Side-chain replacements in a minibinder against Avd

The target was the bacterial diversity-generating retroelement protein Avd.

Target sequence: MKESPIFVKTYDYTKWLLEHTIKFPKSQRFVMAKRVEEAALNFHDLLLLAVKEDKDKKAVLNQASFELERLKHYMRLCKDLNIISLNQYEFSSKEIVGIGRLLGGWLKKLQ

Starting minibinder sequence: MSEEERELERHFRFHRRYRRIRRKRDRRRAAFLRRLRALEAELAAAGGPDAAELIREIDRVEDRLAEIHDRFTRRILRLMQ

Co-folded model of the target and the binder:
């Protein structure tokens, strides 16, 4: 995989995300921060599993797509609850779309 | 080994370390999560003054879970440095 763009983008986004969730209000850290962080880290884990999986690679990547959609949902909720700024939400949305396009390309190659 | 393969191996190494830290977090959370589930069940059956005390204890357990989560997140960030 040349330069591993999906893995590089996912890692960089996850780091950015964790740098922001540690600043969430205490009342949201157990619930919202946890949900957002888990979606991103599970997505990264599923991408790595897909590299090793021979038979079920497409199923694993579809599960990763689901985790990415969950992440989009939670980030929108964070914006609606004023936990993150509109600028942070817009940056996150652009990054998630870019990662999603790379994932879509990977899924298309498996067909 | 190509540069792409070295980059991918760095991501696998991160993930192995992340899993170890996650398992430690999960072990530390386990007793608090069991207590939280028990308190929530008692609250569902409770009325009046008993509910108020149960809510206070739930808040205390949730505070401890938040502390464990904060420590976990900070540890992962240090790993990503």
């Amino acid at each position: 995989m040349k330069e591993s763009p999906i893995f590089v983008k996912t890692y960089d986004y996850t780091k950015w995300l964790l740098e922001h969730t540690i600043k969430f209000p205490k009342s949201q850290r157990f619930v919202m921060a946890k949900r957002v962080e888990e979606a991103a880290l599970n997505f990264h884990d599923l991408l790595l599993l897909a590299v090793k999986e021979d038979k079920d690679k497409k199923a694993v990547l579809n599960q990763a797509s689901f985790e990415l959609e969950r992440l989009k949902h939670y980030m929108r909720l964070c914006k609606d609850l004023n936990i993150i700024s509109l600028n942070q939400y817009e940056f996150s949305s652009k990054e998630i779309v870019g990662i999603g396009r790379l994932l879509g390309g990977w899924l298309k190659k498996l067909q | 080994m190509s540069e792409e393969e070295r980059e991918l191996e760095r991501h696998f190494r991160f993930h192995r370390r992340y899993r170890r830290i996650r398992r430690k977090r999960d072990r530390r959370r386990a007793a608090f999560l069991r207590r939280l589930r028990a308190l929530e069940a008692e609250l569902a059956a409770a009325g009046g003054p008993d509910a108020a005390e149960l809510i206070r204890e739930i808040d205390r357990v949730e505070d401890r879970l938040a502390e464990i989560h904060d420590r976990f997140t900070r540890r992962i960030l240090r790993l990503m440095q």

None of these binders was made or assayed, and all structures and effects on binding are computed predictions.

1. The first mutant carried D63→S in the binder's second helix, where the aspartate formed a salt bridge with target K26. Predicted affinity was essentially unchanged, and the starting design was retained. Serine made no lasting contact with Avd, suggesting that this ion pair contributed little.

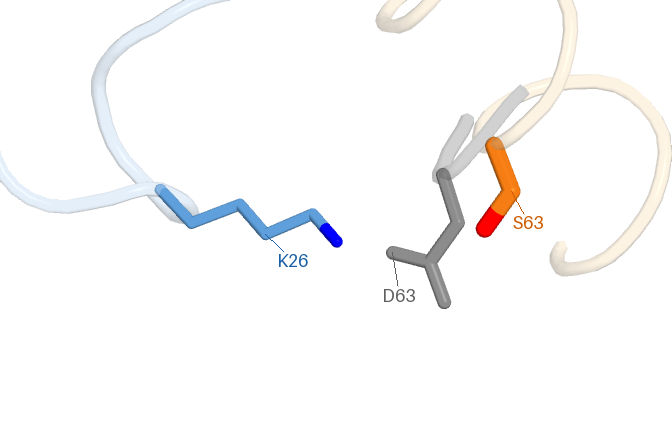
D63→S beside target K26, with the old side chain in gray, the new one in orange and target residues in blue. Each close-up shows one of several predicted models, with close polar atoms joined by dashes; some don't hold up in repeat predictions, and the text doesn't count them.

2. In the first helix, F12→Y added a hydroxyl to a ring that lay against target L48, V51 and K52. The replacement was predicted to be neutral and was not kept. Tyrosine still touched L48 and K52 and hydrogen-bonded to the L48 backbone, which may have offset losing V51.

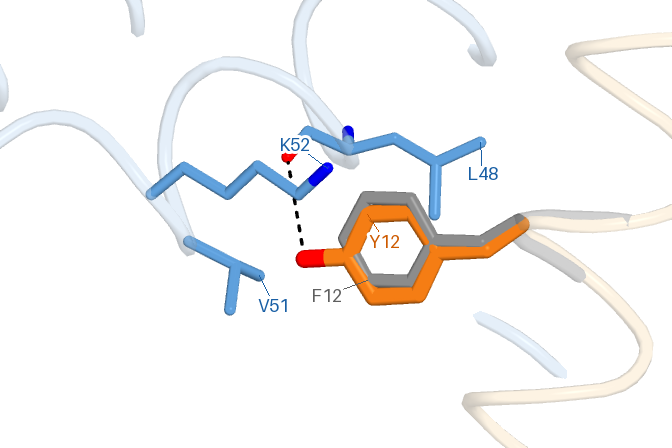
F12→Y with target L48, V51 and K52.

3. F12→Y was next combined with L77→R, at a second-helix leucine that rested on target L18, E19 and I22. The pair was predicted to impair binding severely and was discarded. The complex could not be modelled reliably. Since F12→Y alone had been neutral, the likely cause was the arginine, a long, charged residue poorly suited to a largely hydrophobic patch.

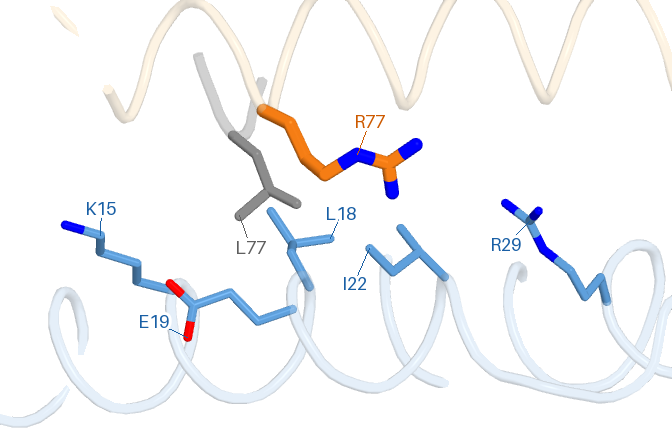
L77→R with target K15, L18, E19, I22 and R29.

4. D63→N exchanged the salt-bridge partner of target K26 for an uncharged residue of similar shape. Predicted affinity hardly moved, so the starting design remained in place. Asparagine only grazed K26. Like the serine mutant, this suggested that position 63 did not need a negative charge.

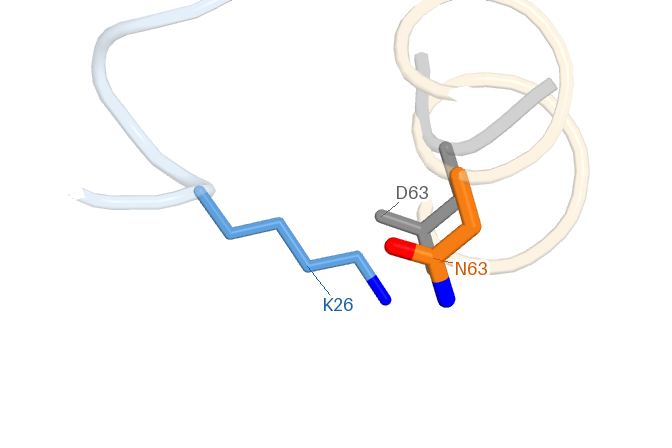
D63→N beside target K26.

5. This mutant combined E4→Q, F12→L, D70→N and M80→Y. Binder E4 had touched target M1, F12 had covered L48, V51 and K52, and D70 had paired with target R29. M80 had lain against target Y11, T14 and K15. Together the replacements were predicted to diminish binding, and none was kept. Y80 additionally reached target L18, and N70 hydrogen-bonded to the backbone of target I22. However, Q4 made only glancing contact, L12 retained just L48, and the salt bridge to R29 disappeared. These losses may have outweighed the gains, although no single replacement could be blamed.

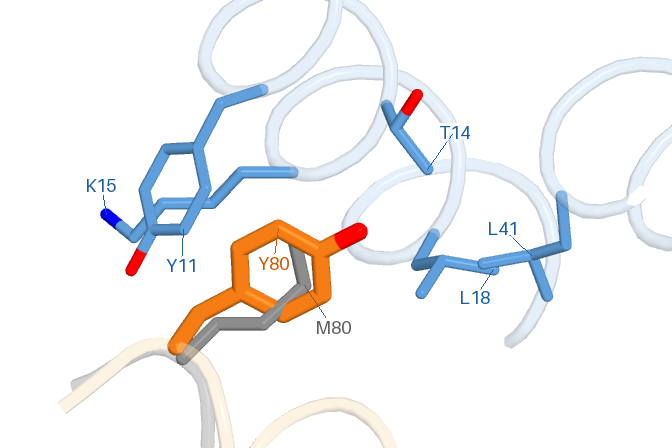
M80→Y with target Y11, T14, K15, L18 and L41.

6. Y18→R and R22→K were introduced together in the first helix. The tyrosine had packed against target L41, while the arginine only brushed target N42 and D45. Predicted affinity increased, and this mutant became the best design so far. Binder R18 kept the L41 contact and formed a salt bridge with D45, as binder R19 lost its own; K22 had no persistent partner. Arginine plausibly suited position 18 because its aliphatic stem could cover a leucine while its charged tip reached an aspartate, but the two replacements were not tested separately.

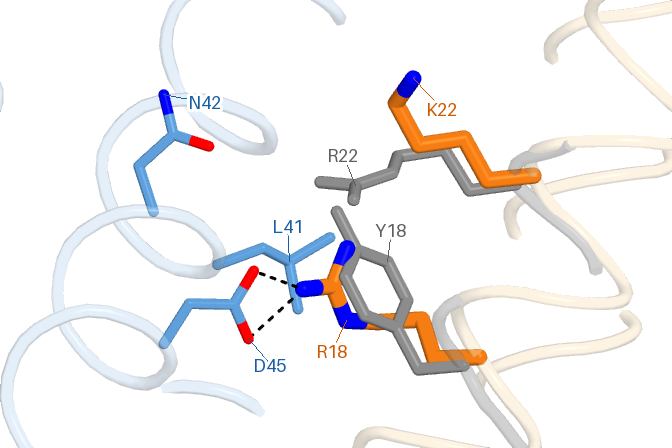
Y18→R and R22→K with target L41, N42 and D45.

7. H11→V replaced a first-helix histidine that sat against target F7, Y11 and H44 and hydrogen-bonded to H44. The mutant was predicted to be strongly deleterious and was dropped. Valine reached only F7, and binder L8 lost contact with target V51. A short, branched side chain apparently could supply neither the ring's packing in this aromatic cluster nor its hydrogen bond.

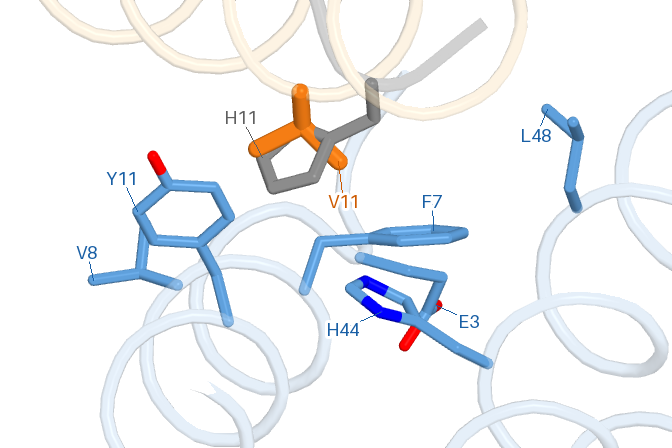
H11→V with target E3, F7, V8, Y11, H44 and L48.

8. One helical turn away, F14→L altered a ring that contacted target Y11 and H44. The predicted effect was neutral, and phenylalanine was retained. Leucine touched only Y11, but binder R18 now packed against H44 and hydrogen-bonded to it, perhaps compensating for the smaller side chain.

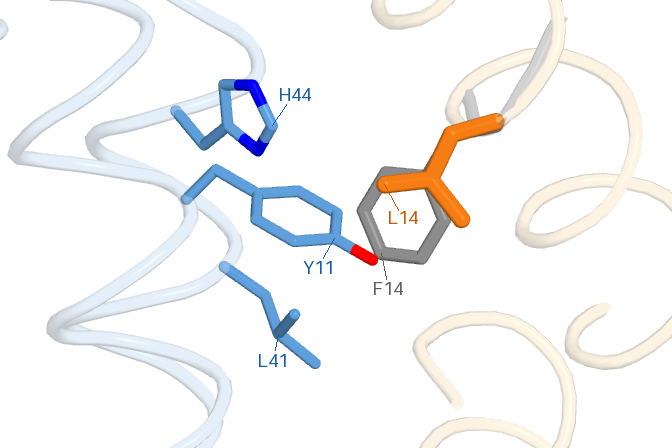
F14→L with target Y11, L41 and H44.

9. H15→A and R29→A in the first helix were combined with E62→Q and D63→S in the second. Binder H15 had contacted target D45 and L48, hydrogen-bonding to D45, and binder R29 had lain near the like-charged target K34. E62 had no regular partner, and D63 had paired with target K26. The combination was predicted to boost binding, and all four replacements were carried forward. None of the new residues made substantial contact, but binder R18 gained hydrogen bonds to target H44 and the L41 backbone, and binder R19 regained its salt bridge with D45. More room for these arginines and less repulsion from K34 were both plausible explanations, though the contributions could not be separated.

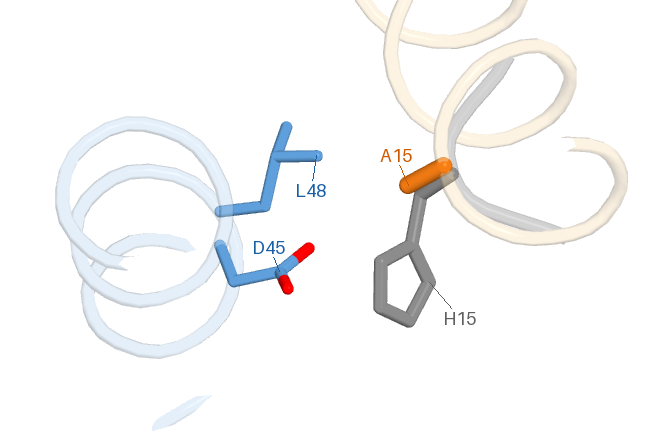
H15→A with target D45 and L48.

10. In the second helix, T73→V exchanged a hydroxyl for a methyl group. The threonine had touched target L18, I22 and E37 and hydrogen-bonded to E37. This replacement was predicted to improve binding and joined the best design so far. Valine gave up E37 but stayed against L18 and I22, so a nonpolar surface probably suited this patch more than a hydrogen-bond donor did. Elsewhere, binder R25 and A29 settled against target F30, and binder D59 paired with target K26.

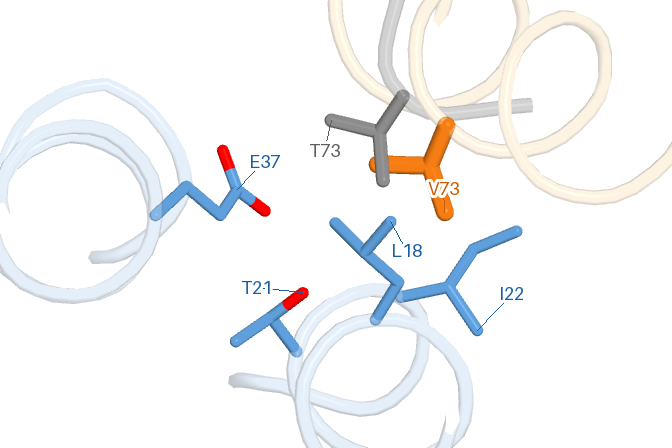
T73→V with target L18, T21, I22 and E37.

11. The mutant with E4→K and A15→L changed two first-helix positions. The glutamate had touched target M1 near the like-charged E3, and the alanine had only skimmed target D45 and L48. Predicted affinity decreased, and both replacements were rejected. Binder K4 found no stable partner, while L15 pressed against D45. Binder L8 and H11 both lost target F7, and H11 also lost Y11. The bulkier leucine may have displaced the helix, although an effect of the lysine could not be excluded.

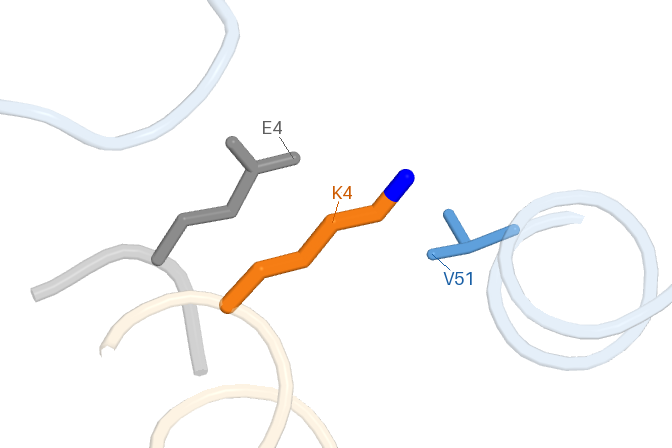
E4→K near target V51, with the old binder superimposed on the new pose.

12. R10→P placed proline in the first helix, at a position with no sustained contact with Avd. It was predicted to be beneficial and was adopted. Proline did not engage the target either, but binder E4 moved from target M1 to V51, E5 met target K52, and A66 met target R29. Proline often bends a helix and might have repositioned the binder's N-terminal end; the contacts alone did not explain the gain.

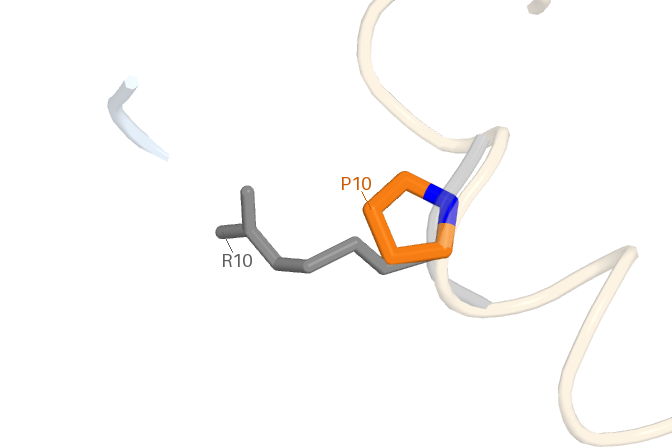
R10→P, with no target residue close enough to be drawn.

13. R25→Y and A29→L changed two first-helix residues that lay against target F30; the arginine also formed a salt bridge with target E38. Predicted affinity decreased sharply, and the mutant was set aside. Binder L29 still touched F30, but Y25 held neither of the arginine's partners. More distant links, from binder R18 to target H44 and binder D59 to target K26, also broke. Loss of the arginine was a likely cause, though the leucine might have contributed.

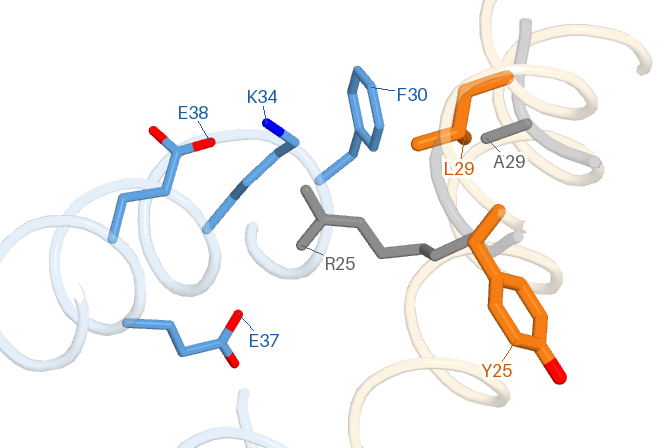
R25→Y and A29→L with target F30, K34, E37 and E38.

14. Q62→G removed a second-helix side chain that by this stage rested on target K26 and S27. The replacement was predicted to diminish binding greatly, so glutamine stayed. Glycine made no lasting contact, and binder D59, A66 and H69 lost interactions with target K26, R29 and T21, respectively. Lost packing and glycine's low helix propensity may together have loosened this stretch.

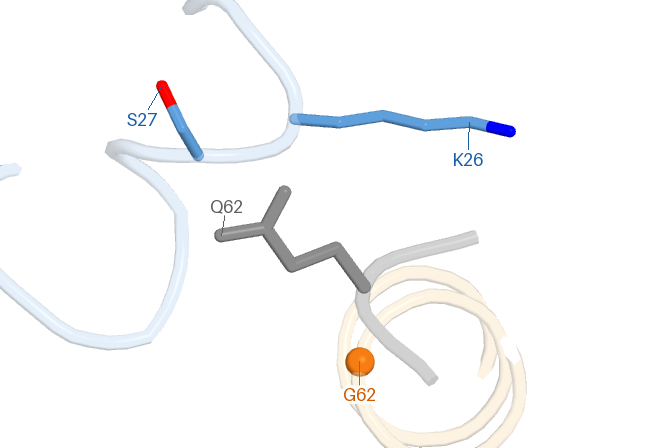
Q62→G with target K26 and S27.

15. R25→L was paired with L65→E in the second helix. Both original residues touched target F30, and the arginine also bridged to target E38. The prediction was strongly deleterious, and neither replacement was retained. Binder L25 did not engage Avd, and binder A29 lost F30. E65 stayed against the ring, placing a charge beside a nonpolar surface. Either replacement could have been responsible, but hydrophobicity at position 25 had not preserved the arginine's contacts.

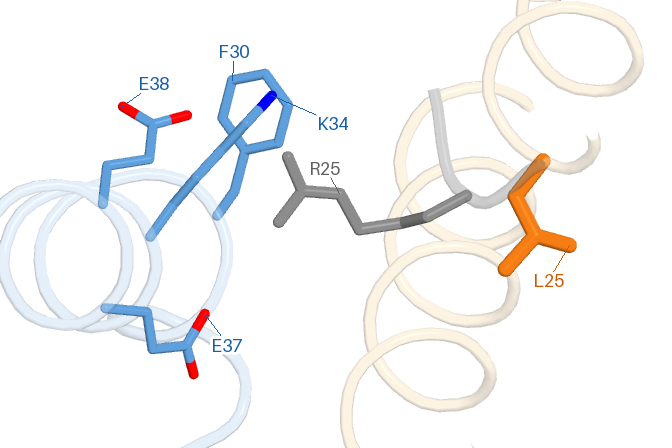
R25→L with target F30, K34, E37 and E38.

16. R25→E, made alone, reversed the charge of the residue that contacted target F30 and E38. It was predicted to impair binding markedly, leaving the best design so far unchanged. Glutamate kept neither contact and may have been repelled by E38. The R18 hydrogen bond to target H44 vanished, as it had with tyrosine and leucine at position 25. All three mutants were consistent with a need for a long, positive side chain spanning F30 and E38.

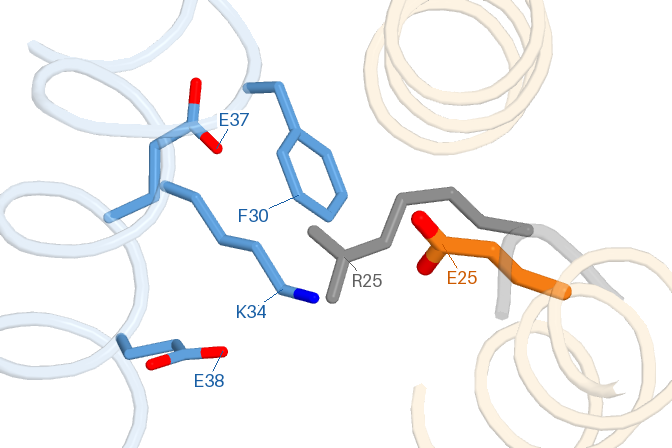
R25→E with target F30, K34, E37 and E38.

17. R19→H and L33→A shortened two first-helix residues, the salt-bridge partner of target D45 and a leucine lying against target F30. Predicted affinity decreased, and the pair was not adopted. Histidine offered D45 a hydrogen bond in place of the ion pair, and alanine no longer reached F30. Either loss, or both, could have accounted for the decline.

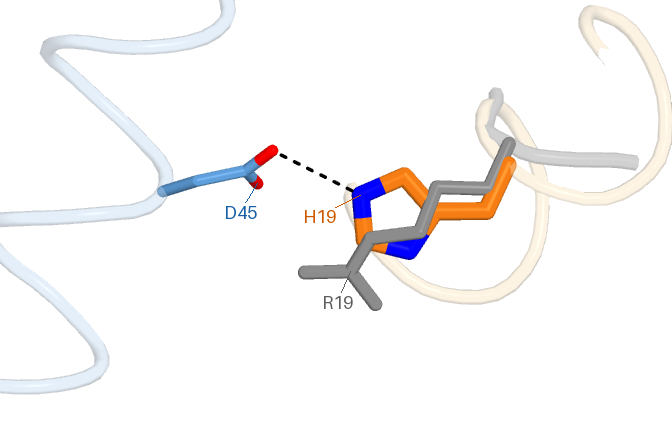
R19→H beside target D45.

The best design overall was mutant 12, which carried R10→P, H15→A, Y18→R, R22→K, R29→A, E62→Q, D63→S and T73→V. Its interface was modelled with confidence, and its predicted binding was far better than that of the starting design.

Final sequence: MSEEERELEPHFRFARRRRRIKRKRDRRAAAFLRRLRALEAELAAAGGPDAAELIREIDRVQSRLAEIHDRFVRRILRLMQ

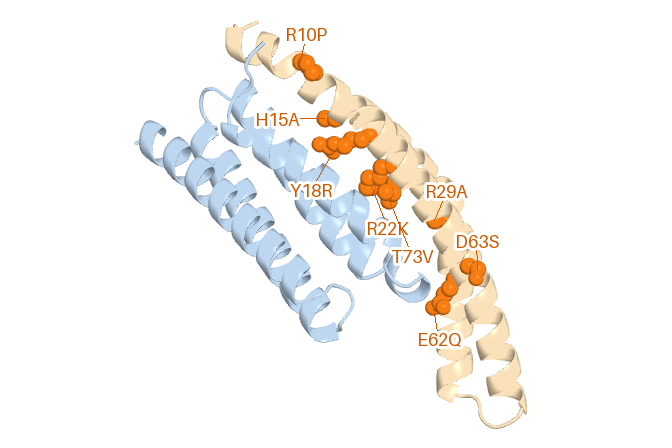
The final complex, with Avd in pale blue, the binder in pale orange and side chains differing from the start as orange spheres.

Along the binder's first helix, the predictions favored histidine over valine at position 11, against target F7, Y11 and H44, and arginine at 25, across target F30 and E38. Less directly, since the evidence came from combined replacements, they favored arginines at 18 and 19 facing target D45, a small residue at 15, and leucines at 33 and 65 around F30. Position 12 tolerated either phenylalanine or tyrosine, and position 14 phenylalanine or leucine. Proline at 10 was favored for reasons that remained unclear.

Along the second helix, the predictions favored nonpolar side chains over target L18 and I22, namely valine at 73 and probably leucine at 77, together with glutamine at 62 against target K26 and S27. A negative charge at 63 appeared dispensable. The predictions weighed most heavily against shortening H11 to valine, giving up R25, placing glycine at 62 and introducing arginine at 77.